# Reading the interface of a minibinder for a HAD-IA family hydrolase

The target is a HAD-IA family hydrolase from Anthocerotibacteraceae, possibly one domain of the protein, and the binder is a 71-residue minibinder.

Target sequence: MTTNTLLKAVFLDITGTVIQVKGSVGQHYSTKAQRWGVSLNPDRVEARFSAAFHQQAPLDFRRWSPDRWEEAELLWWYRVVWMAVGGEQFADFDGYFTAVYDDFAQGSSWEVYPEVPGVLQALRRRGLSLVAVSNFDRRVESVLTGLGLMAYFHHLVYSTRAGSAKPDSRIFLQALELVGAQPAQALHVGDSWSADVLGAQGVGLSALWLDRANQDPERHPRITTLTEVLDYISSGGP

Starting design: RDEVFDRLAEGLDPDRRERLRFLFDVFMAIFLGDDDDDVDDEAFDAAAAEFEEQLNLSTLFRRLLDGGFFR

Backbone model:
Amino acid sequence: MTTNTLLKAVFLDITGTVIQVKGSVGQHYSTKAQRWGVSLNPDRVEARFSAAFHQQAPLDFRRWSPDRWEEAELLWWYRVVWMAVGGEQFADFDGYFTAVYDDFAQGSSWEVYPEVPGVLQALRRRGLSLVAVSNFDRRVESVLTGLGLMAYFHHLVYSTRAGSAKPDSRIFLQALELVGAQPAQALHVGDSWSADVLGAQGVGLSALWLDRANQDPERHPRITTLTEVLDYISSGGP
Amino acid sequence: RDEVFDRLAEGLDPDRRERLRFLFDVFMAIFLGDDDDDVDDEAFDAAAAEFEEQLNLSTLFRRLLDGGFFR
């Protein structure tokens, strides 16, 4: 990157970057299951959830019209949850599934990383457009609202609204269009190397890998807290 | 392979048939992946049987067929 283009926008991943699940998915699923008379081990549910979530094929939303995308995503989660908890154990799995699906639409199921509100405010004070770019579904709207974070974002682009998920170029291109920015005028920050960094770079954005777990100190470009975005912008990059 | 879908769709008006096609396609994509040209008959039949079971037993699938879940 050799351009001296003034930065116009910052795009932010949400899950793992701005917010995380309070506790664990396994704990949420296991606690809720008690209401249906099902006793589950939280650590086993967490392991099964992780396996199901990572093994299940992502949907290609282009196969269906936009008015179907939320329903397609709902069915995708239906199977993940079924596999995670052993859905056959429930006399009323559909009621259980609906309850846990709705739980994760609530801000109370999530927590905000401590530095995030200050960083978002500082980015806004610098006159930058903030866009949430998330592989989440419609629930991200209610989550960010419930956590008091929605007002920081000028736009929210998520997979079931965009018909595209990171690292696919289309979700990034839609975010650029919303802010009227060229790729070189936007910085994308996220915790996934492939989805966030390689995805954004593939469209021509600058990107920062947020390695909160300090998994790979040698992989660049890299930050470990969101505060470092402010340092990056102040040092004149990009 | 269209026989399974056609049987399940028998008697449905065009809108409900289109909605059933959508549910079937999503379910098969989740169960078998998007690259269904490499799926053998046994895997296809198993996924289709599971779909039919959910369609018969699940109030969620029935609500999705009727277009009411997100209303």

Every structure and binding effect described here is inferred by computation, not observed in an experiment.

The binder's second helix lays Phe22, Val26, Ile30 and Phe31 along a target surface that includes Trp64, Ala72, Leu75, Trp76 and Arg79. From the fourth helix, binder Leu60, Phe61 and Leu64 cover target Glu71, Leu75, Tyr78 and Phe97. Binder Ser58, Thr59 and the Leu60 backbone hydrogen-bond to target Asp94, while binder Phe69 and Phe70, in the tail, rest against target Leu74. All changes below are to the binder.

## 1. Q54F and L60I

Our model suggests that Q54F with L60I enhances recognition of the target. In the third helix, binder Phe54 trades glutamine's hydrogen bond to target Tyr78 for ring contacts with Tyr78 and Trp82. Binder Ile60 keeps leucine's contacts, and binder Phe27 and Glu50 now engage target Arg79. Burying aromatic surface plausibly helps, though neither change is tested alone. Both carry forward into the best design so far.

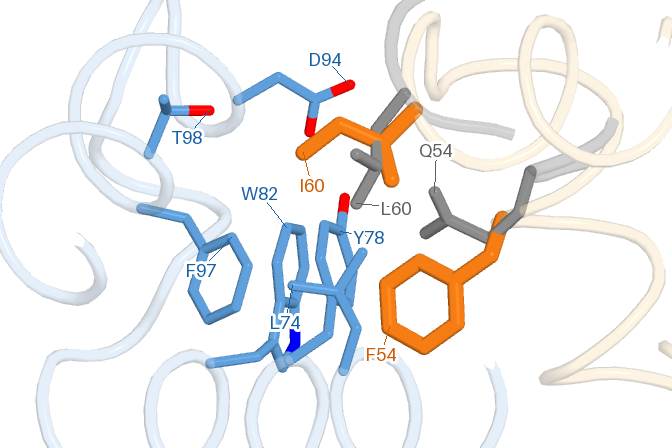
L60I and Q54F near target Tyr78, Trp82, Asp94 and Phe97, with old side chains gray, new ones orange and target residues blue. The close-ups each come from a single predicted structure, whose polar contacts are dashed; some don't hold up in repeat predictions, and the text doesn't count them.

## 2. D25N and F70Y

The modeled complex suggests that D25N with F70Y, versus the best design so far, leaves binding essentially unchanged. Binder residue 25 only grazes target Arg63 and Trp64, charged or not. Binder Tyr70 leaves target Glu70, Glu71 and Leu74 for Arg138, hinting that the tail can rest in several places. Neither change is kept.

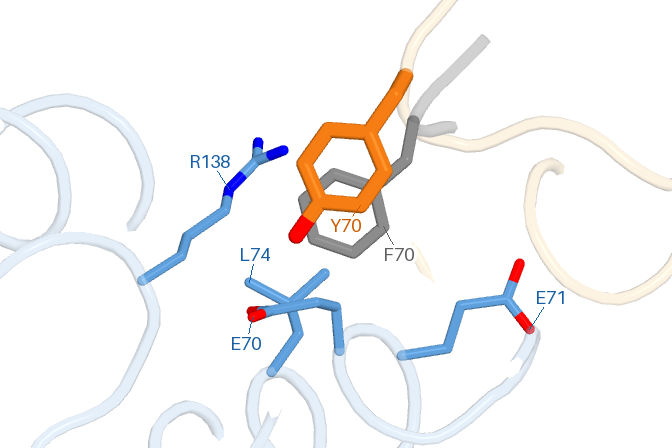
F70Y with target Glu70, Glu71, Leu74 and Arg138.

## 3. T59S and F70I

The predicted consequence of T59S with F70I is preserved binding. Binder Ser59 retains threonine's hydrogen bonds to target Asp94, so the methyl group seems dispensable. Binder Ile70 reaches only target Glu71, at little apparent cost. The pair is not adopted.

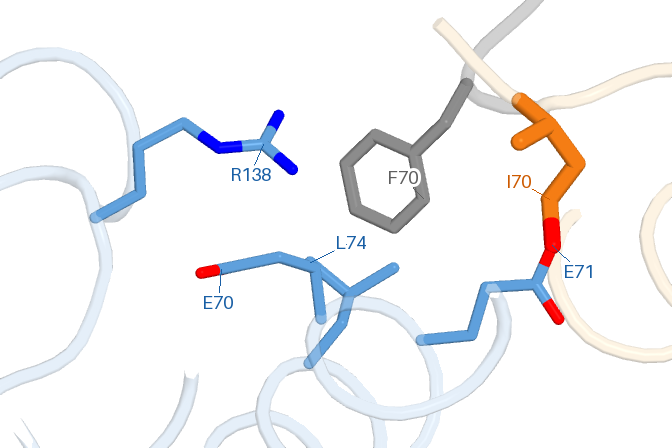
F70I with target Glu70, Glu71, Leu74 and Arg138.

## 4. I60K

Our model suggests that I60K hinders recognition of the target. Binder Lys60 stays beside target Tyr78 and Asp94 but loses the contact with Phe97 and the backbone hydrogen bond to Asp94. Despite the nearby acid, no salt bridge appears. This spot probably calls for a hydrocarbon side chain, and Ile60 stays.

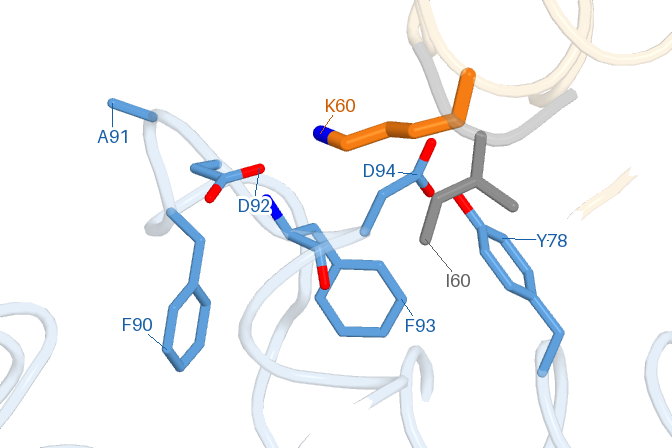
I60K near target Tyr78, Phe93 and Asp94, with the old binder overlaid on the new pose.

## 5. V26F and D34K

The modeled complex suggests that V26F with D34K loosens binding greatly. Binder Phe26 adds target Trp76 to valine's contacts, but binder Ile30 loses target Leu75 and Arg79. In the following loop, binder Lys34 gives up aspartate's salt bridge to target Arg63. Either crowding or the charge reversal could be responsible, and both changes are dropped.

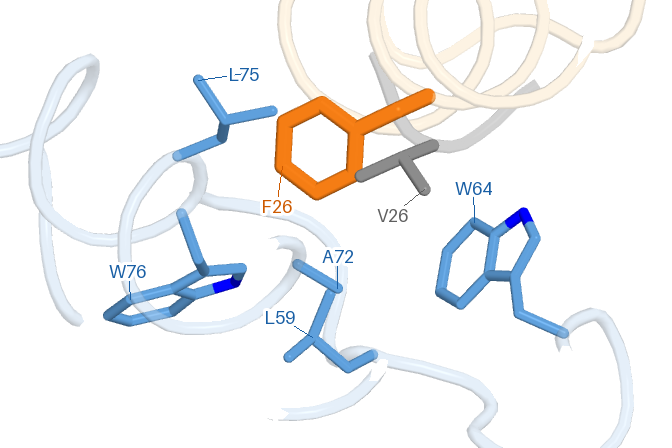
V26F among target Leu59, Trp64, Ala72, Leu75 and Trp76.

## 6. I30W and F69N

The predicted consequence of I30W with F69N is much weaker binding. Binder Trp30 touches the same target side chains as isoleucine but loses a backbone hydrogen bond to target Ala57, perhaps because the large ring shifts the helix. Polar binder Asn69 lets go of target Leu74. The two effects cannot be separated, and neither change survives.

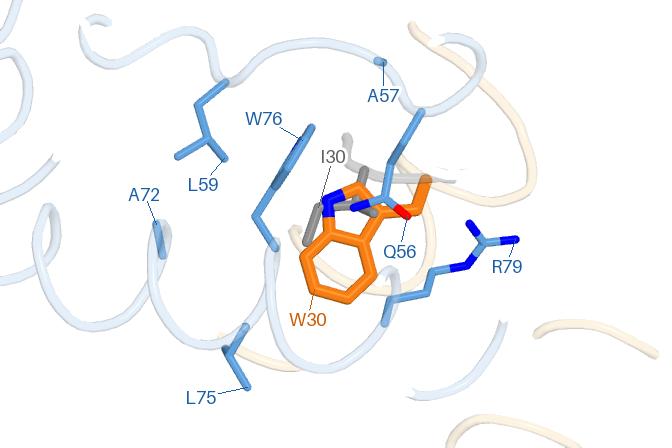
I30W among target Gln56, Ala57, Leu75, Trp76 and Arg79.

## 7. E50D and F61V

Our model suggests that E50D with F61V hinders recognition. Binder Asp50, in the third helix, maintains the salt bridge to target Arg79, whereas binder Val61 falls short of target Leu75 and Tyr78. Losing that hydrophobic cover is the likelier cause, although the shorter acid may contribute. Both are discarded.

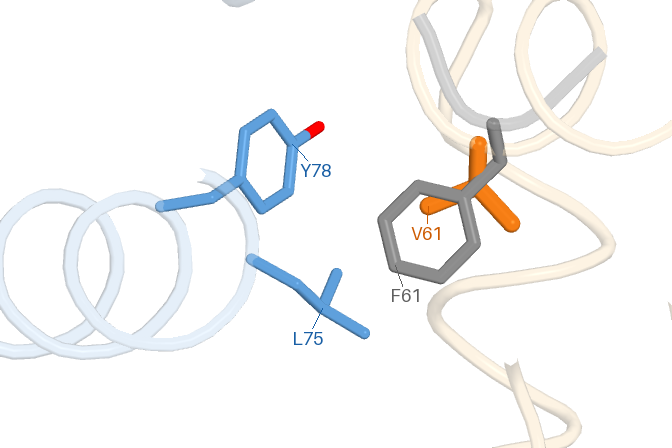
F61V beside target Leu75 and Tyr78.

## 8. V26F

The modeled complex suggests that V26F alone loosens binding greatly, so design 5 did not need its lysine to fall behind. The ring again reaches target Trp76, while binder Ile30 loses target Leu75, and binder Phe27 and Glu50 lose target Arg79. An oversized side chain can gain a contact while wedging its neighbors away, which seems to happen here. Val26 stays.

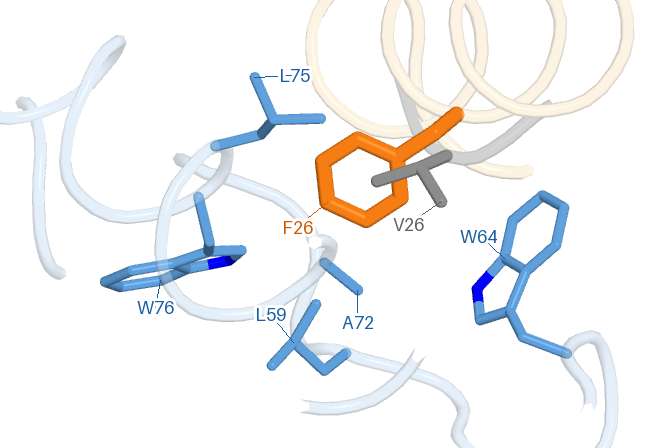
V26F with target Leu59, Trp64, Ala72, Leu75 and Trp76.

## 9. F22Y and E50G

For F22Y with E50G, the predicted consequence is sharply weakened binding. Binder Tyr22 keeps target Trp64 but exchanges Arg68, Glu71 and Ala72 for Arg63 and Leu75, as though its hydroxyl does not fit the original site. Binder Gly50 removes the salt bridge to target Arg79, and glycine tends to destabilize helices. Either change could account for the drop, and neither is kept.

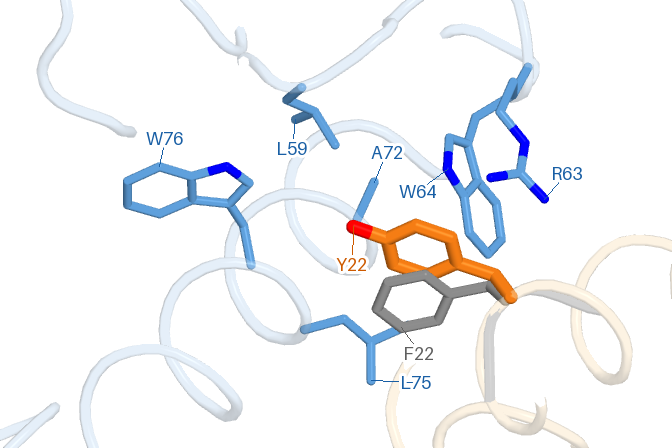
F22Y near target Arg63, Trp64, Ala72 and Leu75, with the old binder overlaid on the new pose.

## 10. F27H

Our model suggests that F27H enhances recognition of the target. In the second helix, binder Phe27 lies against target Arg79, whereas the smaller, more polar histidine only brushes it. Binder Leu57 gains contact with target Trp82, but that also happens in design 7, so the contacts do not clearly explain the gain. His27 joins Phe54 and Ile60 in the best design so far.

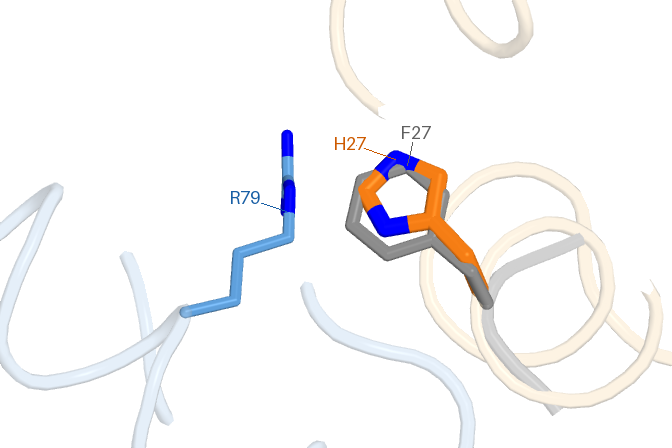
F27H beside target Arg79.

## 11. D34A

The modeled complex suggests that D34A makes no real difference to binding. Binder Asp34 forms a salt bridge with target Arg63 but also sits near the like-charged target Asp60. Alanine removes attraction and repulsion together, and the two may roughly cancel. Asp34 is retained.

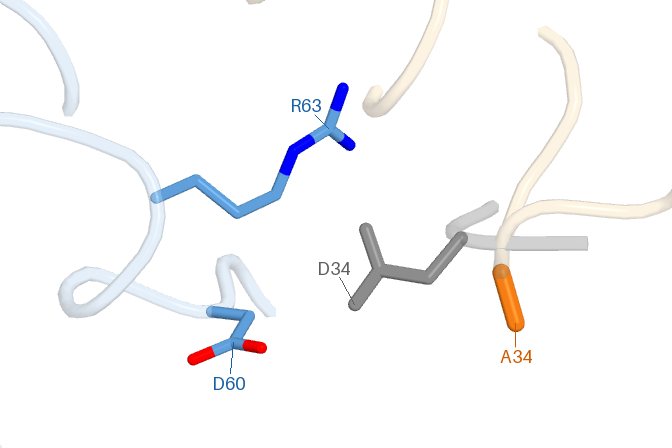
D34A near target Asp60 and Arg63.

## 12. E50W

The predicted consequence of E50W is weakened binding. Binder Trp50 abandons the salt bridge to target Arg79 and leans on target Trp82, which binder Leu57 no longer touches. The ring apparently just replaces an existing contact while sacrificing a charge pair. Glu50 stays.

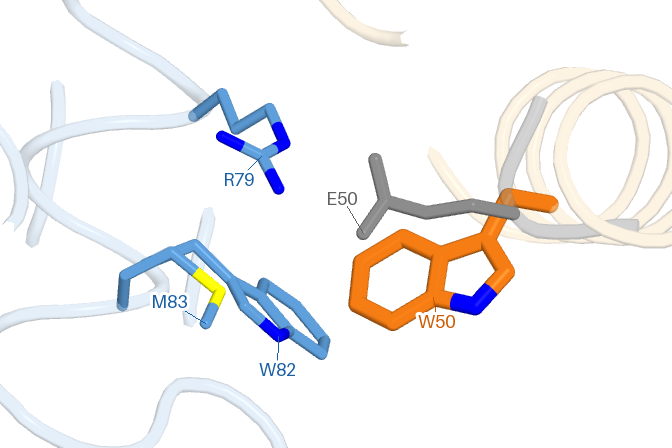
E50W with target Arg79, Trp82 and Met83.

## 13. V26A and A29H

Our model suggests that V26A with A29H has little effect on recognition. Binder Ala26 keeps target Trp64 but loses Ala72 and Leu75. A turn further along, binder His29 hydrogen-bonds to the backbone of target Pro58 and meets target Leu59 and Arg63, which alanine scarcely reaches. These gains may offset the smaller residue 26. The pair is not carried forward.

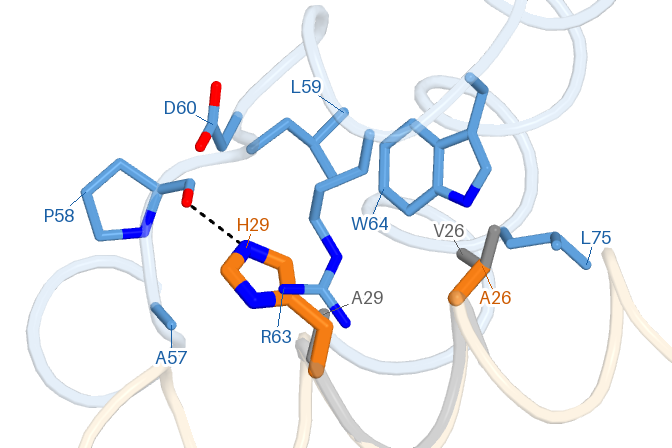
A29H and V26A near target Pro58, Leu59, Arg63, Trp64 and Leu75.

## 14. I60H

The modeled complex suggests that I60H loosens binding greatly. Like lysine, binder His60 loses target Phe97 and the backbone hydrogen bond to target Asp94. Binder Ile30 and Phe31 also slip off target Arg79. A polar residue here seems to unsettle even distant parts of the interface, so Ile60 remains.

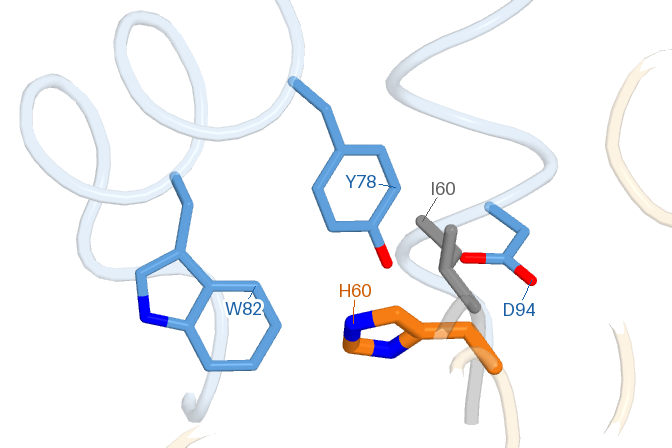
I60H near target Tyr78, Trp82 and Asp94, with the old binder overlaid on the new pose.

## 15. E50H and F61H

The predicted consequence of E50H with F61H is weaker binding. Binder His50 loses target Arg79, echoing the broken charge pair in design 12. Binder His61 still touches target Leu75 and Tyr78, though a polar ring may suit them less well. Each change's share is unknown, and both are set aside.

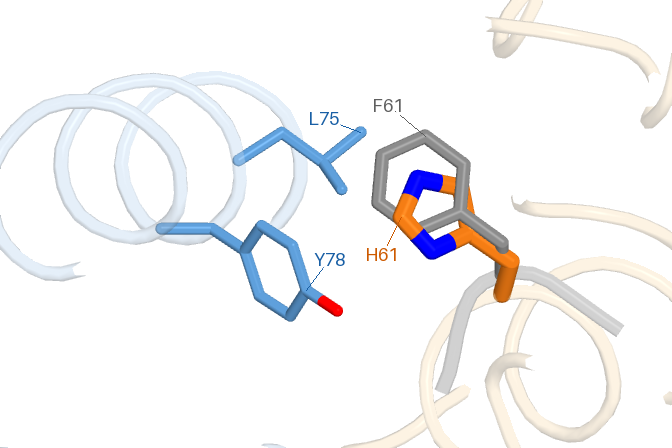
F61H beside target Leu75 and Tyr78.

## 16. F70E

Our model suggests that F70E leaves recognition about the same. Binder Glu70 gives up phenylalanine's contacts with target Glu71 and Leu74 and finds no lasting replacement. Together with designs 2 and 3, this implies that the position contributes little. Phe70 is left in place.

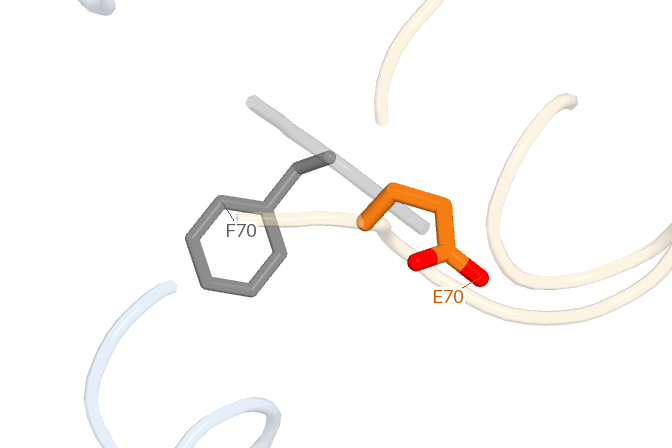
F70E, with the old binder overlaid on the new pose and no target residue near enough to draw.

## 17. L23I and V26F

The modeled complex suggests that L23I with V26F loosens binding. Binder Ile23 loses leucine's glancing contact with target Leu75. Once more, binder Phe26 reaches target Trp76 while binder Ile30 loses target Leu75, consistent with crowding. The drop is smaller than in design 8, but the starting points differ, so L23I cannot be credited. Neither change is kept.

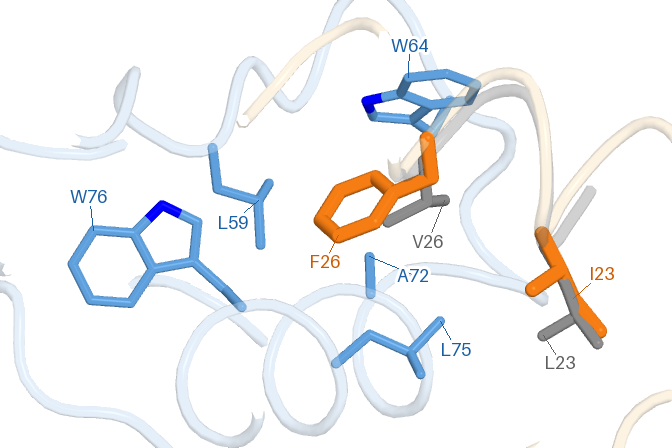
V26F and L23I with target Leu59, Trp64, Ala72, Leu75 and Trp76.

## 18. L64V

The predicted consequence of L64V is preserved binding. Binder Val64 holds target Glu71 but no longer reaches target Leu75. Binder Phe22 and Leu23 now contact that leucine, which may compensate. The change is not adopted.

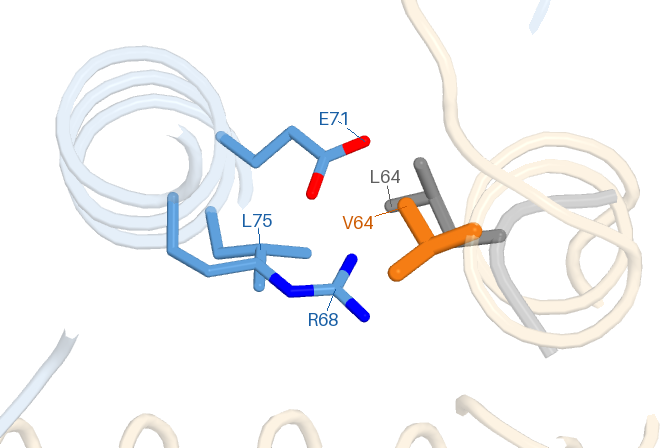
L64V with target Arg68, Glu71 and Leu75.

## What this target asks of a binder

The best design overall is design 10, carrying F27H, Q54F and L60I. It is predicted to bind far better than the starting design, with a confidently modeled interface.

Final design: RDEVFDRLAEGLDPDRRERLRFLFDVHMAIFLGDDDDDVDDEAFDAAAAEFEEFLNLSTIFRRLLDGGFFR

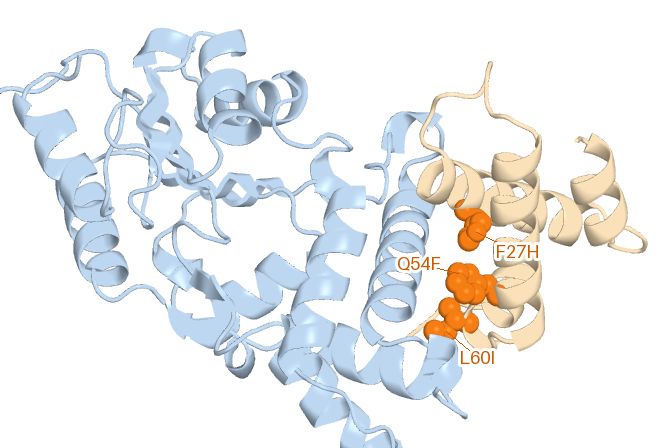
The whole final complex, with the target pale blue, the binder pale orange and the side chains that differ from the start as orange spheres.

The predictions favor close-fitting hydrophobic cover for the target surface around Trp64, Leu75, Tyr78, Trp82 and Phe97. Binder position 60 does best with an aliphatic side chain such as isoleucine, which reaches target Phe97 and preserves the backbone hydrogen bond to target Asp94. Binder position 26 needs a small side chain such as valine. Phe22, Ile30, Phe54 and Phe61 complete the binder's cover, although the evidence for each comes from paired changes.

Among polar features, the predictions favor binder Glu50 opposite target Arg79, a hydroxyl at binder position 59 for target Asp94, and histidine over phenylalanine at binder position 27, for reasons that remain unclear. Binder positions 25, 34, 64 and 70 tolerate the substitutions tried, apart from Lys34, whose effect is masked by V26F.

The changes the predictions most clearly discourage are phenylalanine at binder position 26, lysine or histidine at position 60, and trading the acid at position 50 for a bulky ring. A new contact appears worthwhile only when the rest of the interface stays seated.